# Fitting a nanobody to TerB, swap by swap

The target is tellurite resistance protein TerB from *Stackebrandtia albiflava*, possibly a single domain of it.

Target sequence: MIDLPLTRALVELVLFIDQSDEEVVDPDAAANCMHSLAGGFDRLDGQQRVEIAELLRVVASEQRDASSRRRVNDLVHELGLSA

Starting nanobody, numbered straight along the chain rather than by an antibody scheme: QVQLVESGGGPVEAGGSLRLSCAASGRTSNIQMMAWFRQAPGKEREFLSVLWWSDGSTSIADSVKGRFTMSRDPAKITVYLQMNGLKPEDTAVYYCAASSLLFKRADTRPSAYGDWGQGTQVTVSS

The two are predicted to dock like this:
């Protein structure tokens, strides 16, 4: 079962990979990692997709800064989770 | 997950023009970016142009700015590369690429794109 604490942990890792400066995370490695993540989400069934989309929107609302909030919400669509 | 098919390549004389097409099919609903790259023999893939699907805006690599333009047909999920003033050094395999992920800082890198076409050959004779 996907839950809120697990989703928070996932978002922390995703934001680190996606938003780090290139001297911290290599841009090619970051892109490859994000594509692998998207591939993992493709294996979810329809109900699982609805559940994780809702949890991601909750975690987006918890982000302190506007850019992280926007990025997490944008990922819902980019990962193919939009209803 | 997304299939990309390029067309419109072929031989052309220097100074001539070609229009390349790339049609997307399959899981196209969340495409965020489509791009053109090229690869000459023995060279790395070179970024040419990217189009952001949300508003159709584009960015063109400096090396071809003024000669190449990218456009789209939103009804068909198809992008085009109009190439004018072709030179022998433009000879390469031209690739279409697509991504569901938005990488504004890395959008000129091949790694930003998860789906690729087979390529179409452009050969410019002098």
């Amino acid at each position: 079962m996907i839950d809120l604490p697990l989703t928070r942990a996932l978002v922390e890792l995703v934001l680190f990979i996606d938003q780090s400066d290139e001297e911290v995370v290599d841009p090619d490695a970051a892109a490859n990692c994000m594509h692998s993540l998207a591939g993992g989400f493709d294996r979810l069934d329809g109900q699982q997709r609805v559940e994780i989309a809702e949890l991601l929107r909750v975690v987006a609302s918890e982000q302190r800064d506007a850019s992280s909030r926007r990025r997490v919400n944008d990922l819902v669509h980019e990962l193919g989770l939009s209803a | 997950q997304v299939q990309l098919v390029e067309s419109g390549g072929g031989p052309v004389e220097a100074g001539g023009s070609l229009r390349l097409s790339c049609a997307a099919s399959g899981r196209t609903s969340n495409i965020q970016m489509m791009a053109w790259f090229r690869q000459a023999p023995g060279k790395e893939r070179e970024f040419l142009s990217v189009l952001w699907w949300s508003d159709g805006s584009t960015s063109i690599a400096d090396s071809v700015k003024g000669r190449f333009t990218m456009s789209r047909d939103p009804a068909k999920i198809t992008v085009y590369l109009q190439m004018n003033g072709l030179k022998p050094e433009d000879t390469a395999v031209y690739y279409c690429a697509a991504s569901s992920l938005l990488f504004k800082r890395a959008d000129t890198r091949p790694s930003a794109y998860g789906d690729w076409g087979q390529g179409t050959q452009v050969t410019v004779s002098s």

Every effect described here comes from a structure prediction model's scoring of the interface, and the structures are computed too; nothing has been measured.

## S29G + F103Y

When S29G + F103Y is introduced into the starting nanobody, the first reference, predicted binding to the target weakens. The reference stays as it is.

Ser29, in CDR1, makes only slight contact with the target's His77. Phe103, in CDR3, does more, resting against Ala31, Met34 and His35 on the target. The model settles on no reliable placement for the double variant, so its new contacts can't be read. One possible factor is tyrosine's hydroxyl, which adds polarity where the phenylalanine sat among largely nonpolar neighbors, but the two swaps can't be separated.

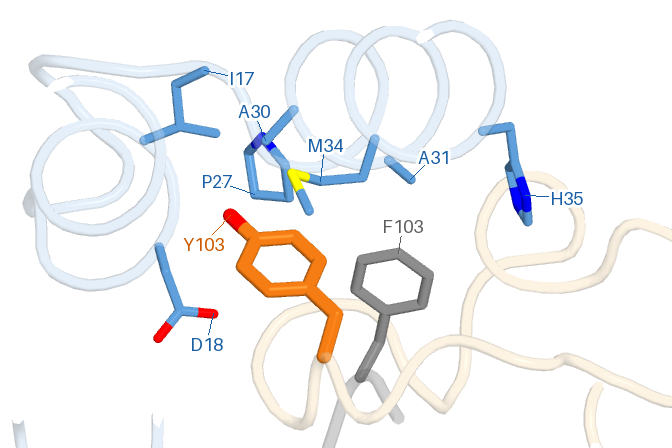
Close-up of F103Y, with the old side chain in gray, the new one in orange and the target's Ala31, Met34 and His35 among the residues in blue. Each close-up shows one of several predicted models, with close polar atoms joined by dashes; the text follows the consensus of the predictions, so the two can differ.

## Y113R + G114K

The Y113R + G114K variant is predicted to bind the target far less avidly than the reference, which is kept.

Both positions lie near the end of CDR3, and in the reference both just graze the target's His35. The variant puts two positive charges side by side there. Its pose is too uncertain to show what they meet. Crowding two like charges together may be part of the problem, though nothing here shows which swap matters more.

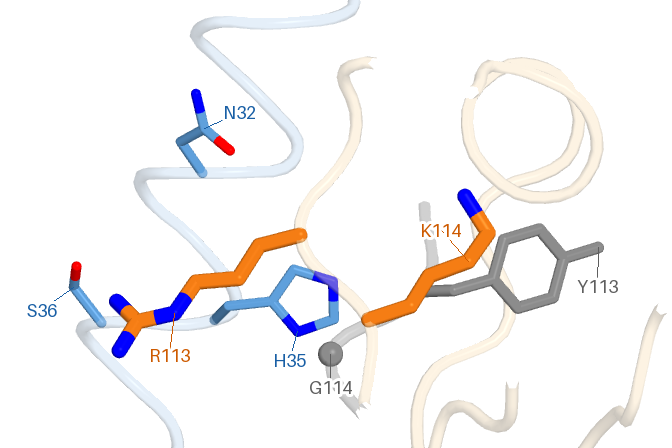
Close-up of Y113R + G114K, laid onto the earlier design's pose, with the target's Asn32, His35 and Ser36.

## F103M

Binding to the target is what is examined for F103M, and the predicted result is rough parity with the reference. The reference is unchanged.

This time position 103 changes alone. Methionine still rests against the target's Ala31 and His35, but the contact with Met34 goes. Elsewhere in the binder, Gln32 trades its hydrogen bond to His77 for one to Glu78, and Arg105 gains hydrogen bonds to the backbone of Asp18 and Ser20. Methionine is also large and nonpolar, which probably explains why it can stand in for phenylalanine.

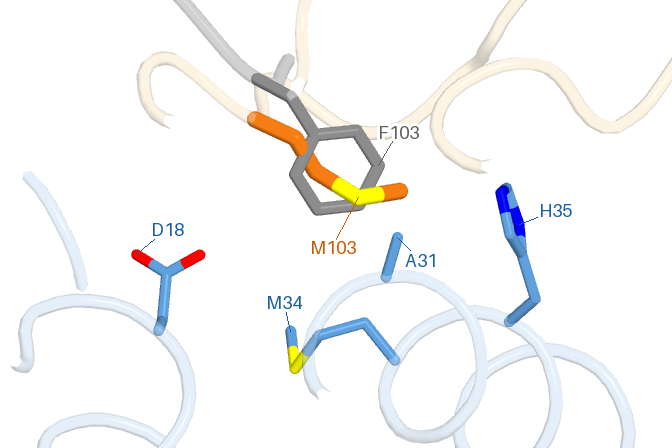
Close-up of F103M, with the target's Asp18, Ala31, Met34 and His35.

## N30R + L101H

For predicted binding to the target, N30R + L101H is severely harmful. The reference stays.

Asn30, in CDR1, sits against the target's His77, and its side chain hydrogen-bonds to the backbone of Glu78. Leu101, in CDR3, covers Met34, His35 and Glu78. With both replaced, the model finds no dependable pose. Histidine is more polar than leucine and so probably a poorer partner for Met34, but the arginine may be just as much to blame.

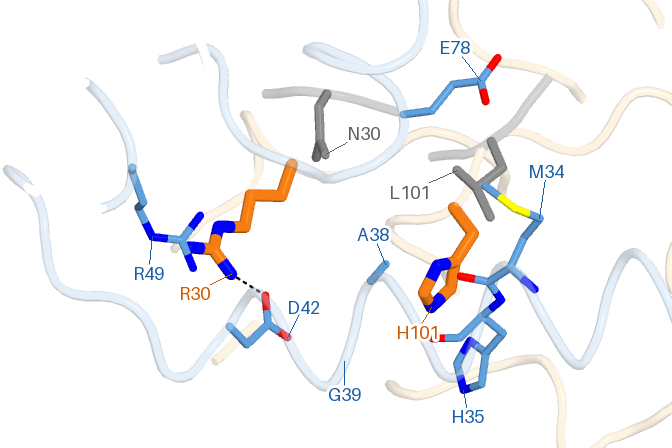
Close-up of N30R + L101H, with the target's Met34, His35 and Glu78 among the residues drawn.

## N30Y + R109L

Relative to the reference, N30Y + R109L is predicted to disfavor complex formation with the target. It is not carried forward.

Asn30 has the same two contacts as before, with His77 and the backbone of Glu78. At the other end of the interface, Arg109 in CDR3 lies against the target's Pro27 and forms a salt bridge with Asp28. Leucine has no charge, so that salt bridge cannot survive, a likely contributor to the loss. The variant's pose is unreliable, and the share owed to tyrosine is unknown.

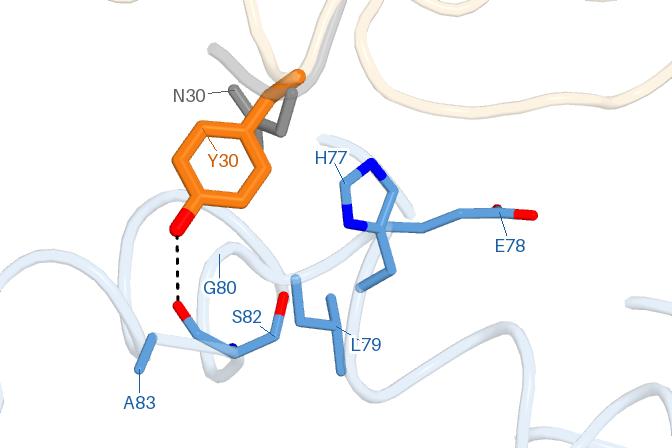
Close-up of N30Y, with the target's His77, Glu78 and Leu79 among the residues drawn.

## S99D + G114R

When S99D + G114R is introduced into the reference, predicted binding to the target improves. This variant becomes the new reference.

Ser99 and Gly114, both in CDR3, each only brush the target's His35 beforehand. Afterward Asp99 hydrogen-bonds to His35 and lies against it, and Arg114 rests on the same residue. Arg105 also gains a hydrogen bond to the backbone of Ser20, and Ala106 now touches Pro27. The gain plausibly reflects fuller use of His35, a polar residue that suits a polar or charged partner. The swaps came together, so credit stays shared.

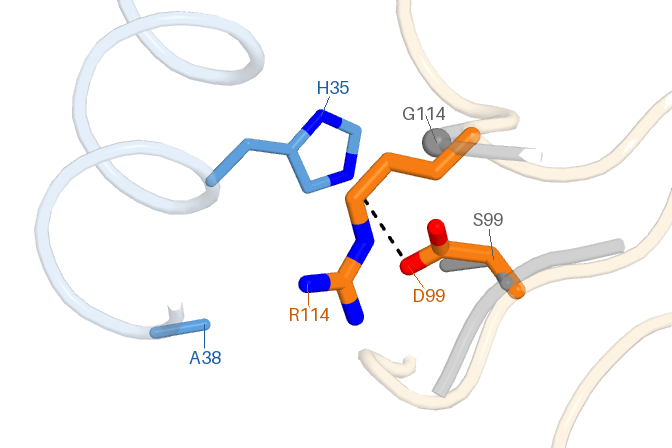
Close-up of S99D + G114R, with the target's His35 and Ala38.

## L102F + R105L

The L102F + R105L variant is predicted to bind the target less avidly than the reference. The reference holds.

In the reference, Leu102 works through its backbone, hydrogen-bonding to the target's Arg71 and Glu78, while the side chain of Arg105 hydrogen-bonds to the backbone of Ile17, Asp18, Ser20 and Val25. Phe102 keeps only the Glu78 bond. Leu105 touches Pro27 instead, and Ala106 loses its own contact there. Leucine's side chain cannot hydrogen-bond, so losing arginine's polar contacts is a reasonable suspect.

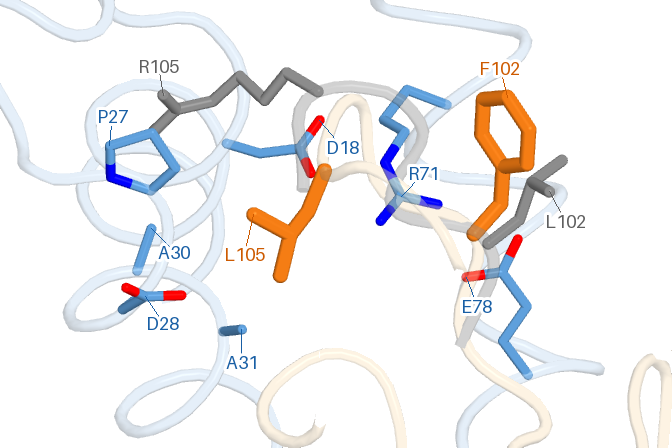
Close-up of L102F + R105L, with the target's Asp18, Pro27, Arg71 and Glu78 among the residues drawn.

## L102N + A112G

Binding to the target is what is examined for L102N + A112G, and the predicted result is a gain over the reference. The pair is carried forward.

Asn102 keeps both backbone hydrogen bonds, to Arg71 and Glu78. Gly112 gives up the backbone hydrogen bond that Ala112 made to His35 and only skims Ala31 and His35. Ala106 no longer touches Pro27, nor Arg109 Asp28. On paper the variant has fewer contacts, so they do not explain the improvement.

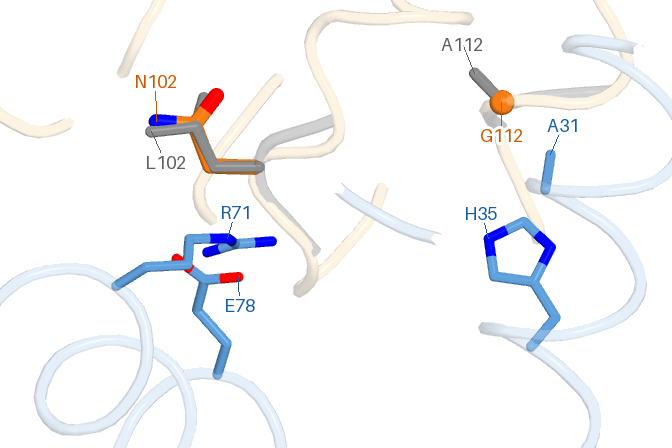
Close-up of L102N + A112G, with the target's Ala31, His35, Arg71 and Glu78.

## S100A + F103W

For predicted binding to the target, S100A + F103W is strongly harmful. The reference remains.

The side chain of Ser100 hydrogen-bonds to the backbone of the target's Glu78; alanine cannot, and merely grazes that residue. Phe103, which in this reference lies against Asp18, Ala30, Ala31 and Met34, becomes a tryptophan that touches only Asp18 and Ala30. Asn102 also loses its bond to Arg71. Tryptophan may simply be too bulky to stay close to Ala31 and Met34, but the lost serine bond could matter as well.

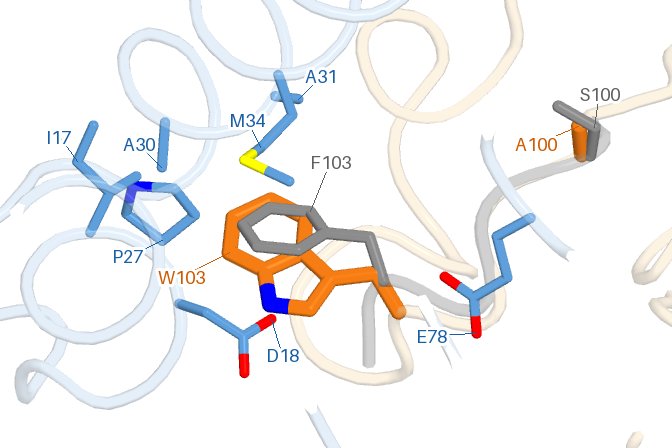
Close-up of S100A + F103W, with the target's Asp18, Ala30, Ala31, Met34 and Glu78 among the residues drawn.

## R105K + S111V

Relative to the reference, R105K + S111V is predicted to disfavor complex formation with the target. It is set aside.

Arg105 currently hydrogen-bonds to the backbone of Ile17, Ser20 and Val25. Lysine manages Asp18 and Ser20, and lies against Asp18. Ser111, also in CDR3, hydrogen-bonds to Asp28; Val111 still touches Asp28, adds Ala31 and forms a backbone hydrogen bond to His35. Valine's nonpolar side chain cannot replace the serine's bond to Asp28, which may account for some of the loss.

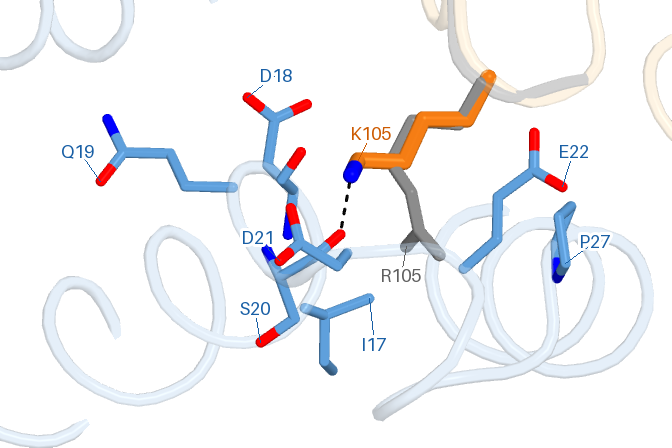
Close-up of R105K, with the target's Ile17, Asp18, Ser20 and Asp21 among the residues drawn.

## N102H + F103K

When N102H + F103K is introduced into the reference, predicted binding to the target weakens severely. The reference stays.

Asn102 contributes backbone hydrogen bonds to Arg71 and Glu78, and Phe103 covers Asp18, Ala30, Ala31 and Met34. The model gives no trustworthy pose for the variant. Lysine places a positive charge next to two alanines and a methionine, a probable cost, although histidine's role can't be ruled out.

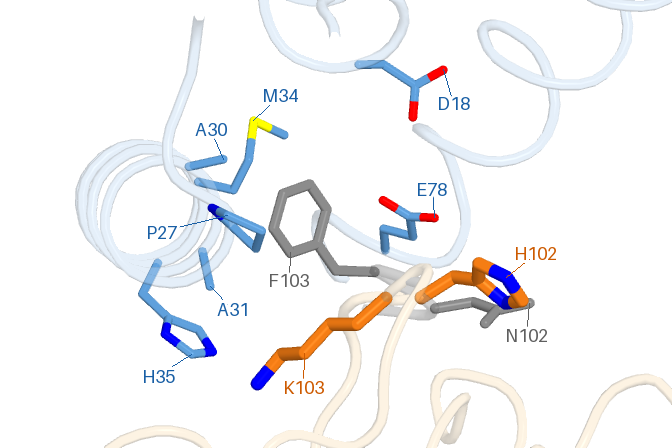
Close-up of N102H + F103K, with the target's Ala30, Ala31, Met34 and Glu78 among the residues drawn.

## S100Y + L101G

The S100Y + L101G variant is predicted to bind the target far less avidly than the reference, and is dropped.

Ser100 hydrogen-bonds to the backbone of Glu78, and Leu101 rests against Met34 and Glu78. The variant has no reliable pose. Glycine has no side chain with which to cover Met34, so some loss is expected from that alone; the much larger tyrosine may add to it.

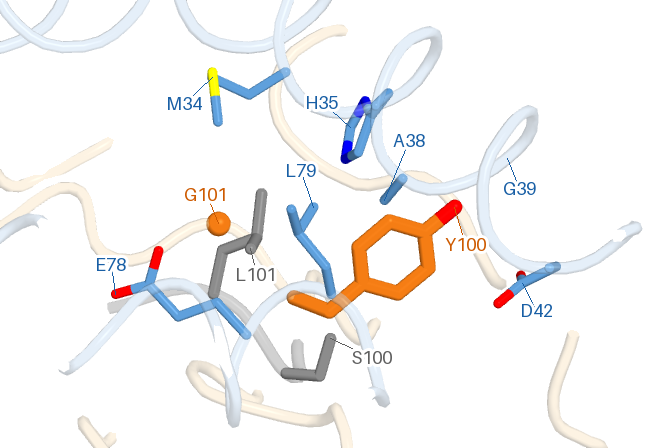
Close-up of S100Y + L101G, with the target's Met34, His35 and Glu78 among the residues drawn.

## F103L

Binding to the target is what is examined for F103L, and the predicted result is a gain over the reference. With a single swap, the credit is clear, and F103L is carried forward.

Phe103 touches Asp18, Ala30, Ala31 and Met34. Leu103 lies against Ala31, Met34 and His35 instead. Around it, Arg105 trades its bonds to the backbone of Ile17 and Val25 for one to Gln19, and Arg109 gains a salt bridge with Glu22. The smaller leucine, still nonpolar, probably fits this patch better while letting the nearby arginines settle differently.

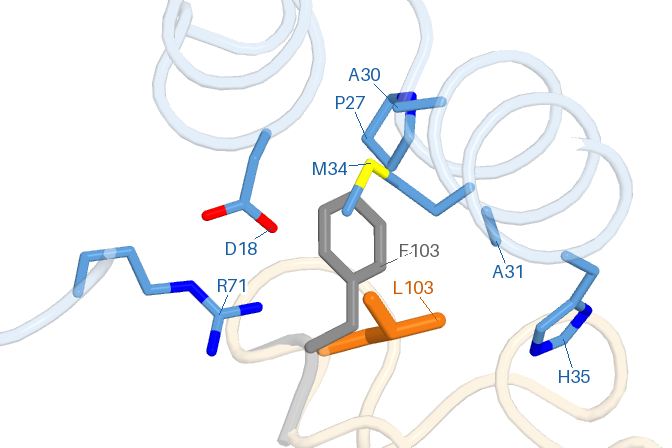
Close-up of F103L, with the target's Ala31, Met34 and His35 among the residues drawn.

## Y113W

For predicted binding to the target, Y113W is harmful. The reference is kept.

Tyr113 and Trp113 alike only skim His35, so the changes lie elsewhere. Leu101 gains contact with His35, and Arg114 a salt bridge with Asp42. Against that, Asn30 loses both His77 and the backbone of Glu78, and Gln32 no longer rests on Glu78. Tryptophan's extra bulk may nudge the binder enough to loosen CDR1.

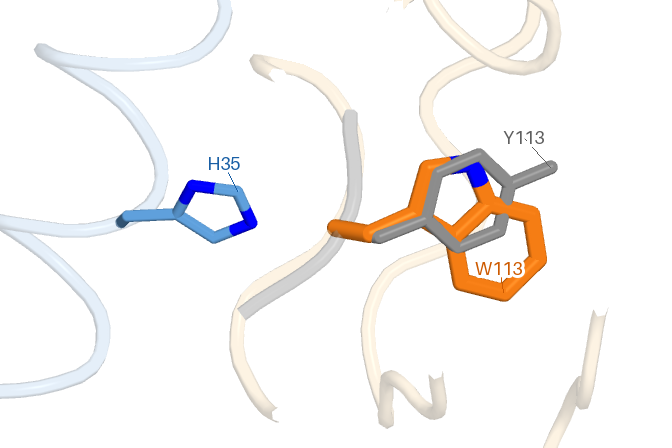
Close-up of Y113W, with the target's His35.

## R105F + G112A

Relative to the reference, R105F + G112A is predicted to disfavor complex formation with the target strongly. It goes no further.

Arg105 now hydrogen-bonds to the backbone of Gln19 and Ser20 and forms a salt bridge with Asp21. Phe105 has none of these and sits against Pro27. Ala112 regains a backbone hydrogen bond to His35, evidently without rescuing the variant. Swapping a charged side chain for a nonpolar one beside Asp21 is the likelier cost, though the pair was tested together.

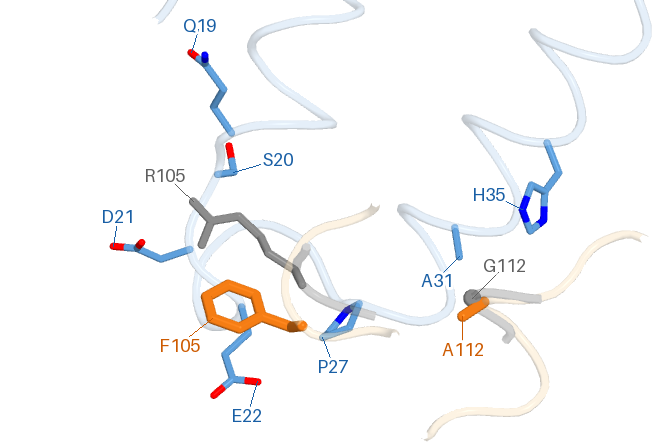
Close-up of R105F + G112A, with the target's Ser20, Asp21, Pro27 and His35 among the residues drawn.

## R105N

When R105N is introduced into the reference, predicted binding to the target is left essentially unchanged. The reference stands.

Asn105 keeps the hydrogen bond to the backbone of Ser20 but loses the one to Gln19 and the salt bridge with Asp21. Leu101 picks up contact with Leu79. Asparagine is shorter and uncharged yet still polar, which may be enough here.

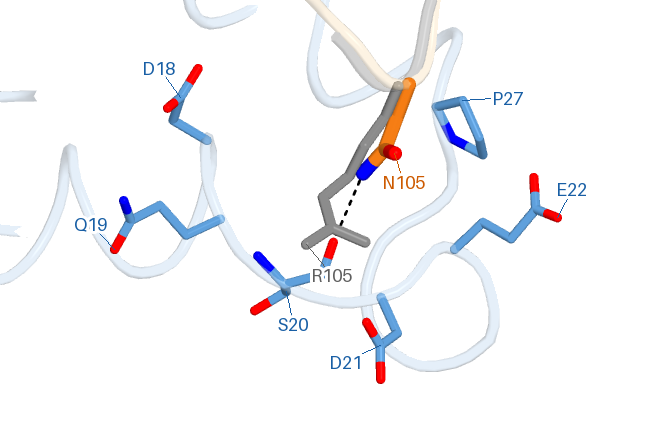
Close-up of R105N, with the target's Gln19, Ser20 and Asp21 among the residues drawn.

## The best design

The best design carries S99D, L102N, F103L, A112G and G114R, and is predicted to bind far better than the starting nanobody.

Final nanobody: QVQLVESGGGPVEAGGSLRLSCAASGRTSNIQMMAWFRQAPGKEREFLSVLWWSDGSTSIADSVKGRFTMSRDPAKITVYLQMNGLKPEDTAVYYCAADSLNLKRADTRPSGYRDWGQGTQVTVSS

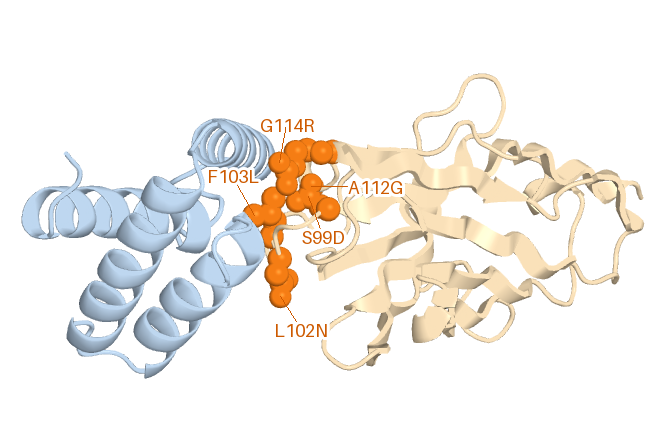
The whole final complex, target in pale blue and binder in pale orange, with the side chains that differ from the start as orange spheres.

## What this target wants from a binder

The predictions favor a CDR3 with a nonpolar center and polar or charged flanks, supported by CDR1.

At the center, position 103 faces Ala31, Met34 and His35. Leucine is favored there, in a test of that swap alone, and methionine roughly matched phenylalanine in the starting design. Tyrosine, tryptophan and lysine all appeared in losing pairs, so they look risky rather than excluded. Leu101 covers Met34 and seems worth keeping, since histidine and glycine came with large losses, again in pairs.

His35 appears to welcome Asp99 and Arg114 as a pair. Between them, Tyr113 is best left alone: tryptophan lost by itself, and arginine lost badly alongside G114K.

Toward Glu78, small polar side chains look best: Asn30 and Ser100 both hydrogen-bond to its backbone, and every pair that replaced either one lost. Position 102 bonds through its backbone, and asparagine is favored there alongside Gly112, for reasons the contacts leave open.

On the acidic side, near Asp21, Glu22 and Asp28, Arg109 and Ser111 are sensible to keep, though each was tested only in a pair. Position 105 seems to need polarity more than charge: asparagine held level, while leucine and phenylalanine came with losses. Lysine lost too, but together with S111V.

Above all, the predictions advise against bulky side chains in the tight parts of CDR3, and against giving up polar contacts for greasy ones at its edges.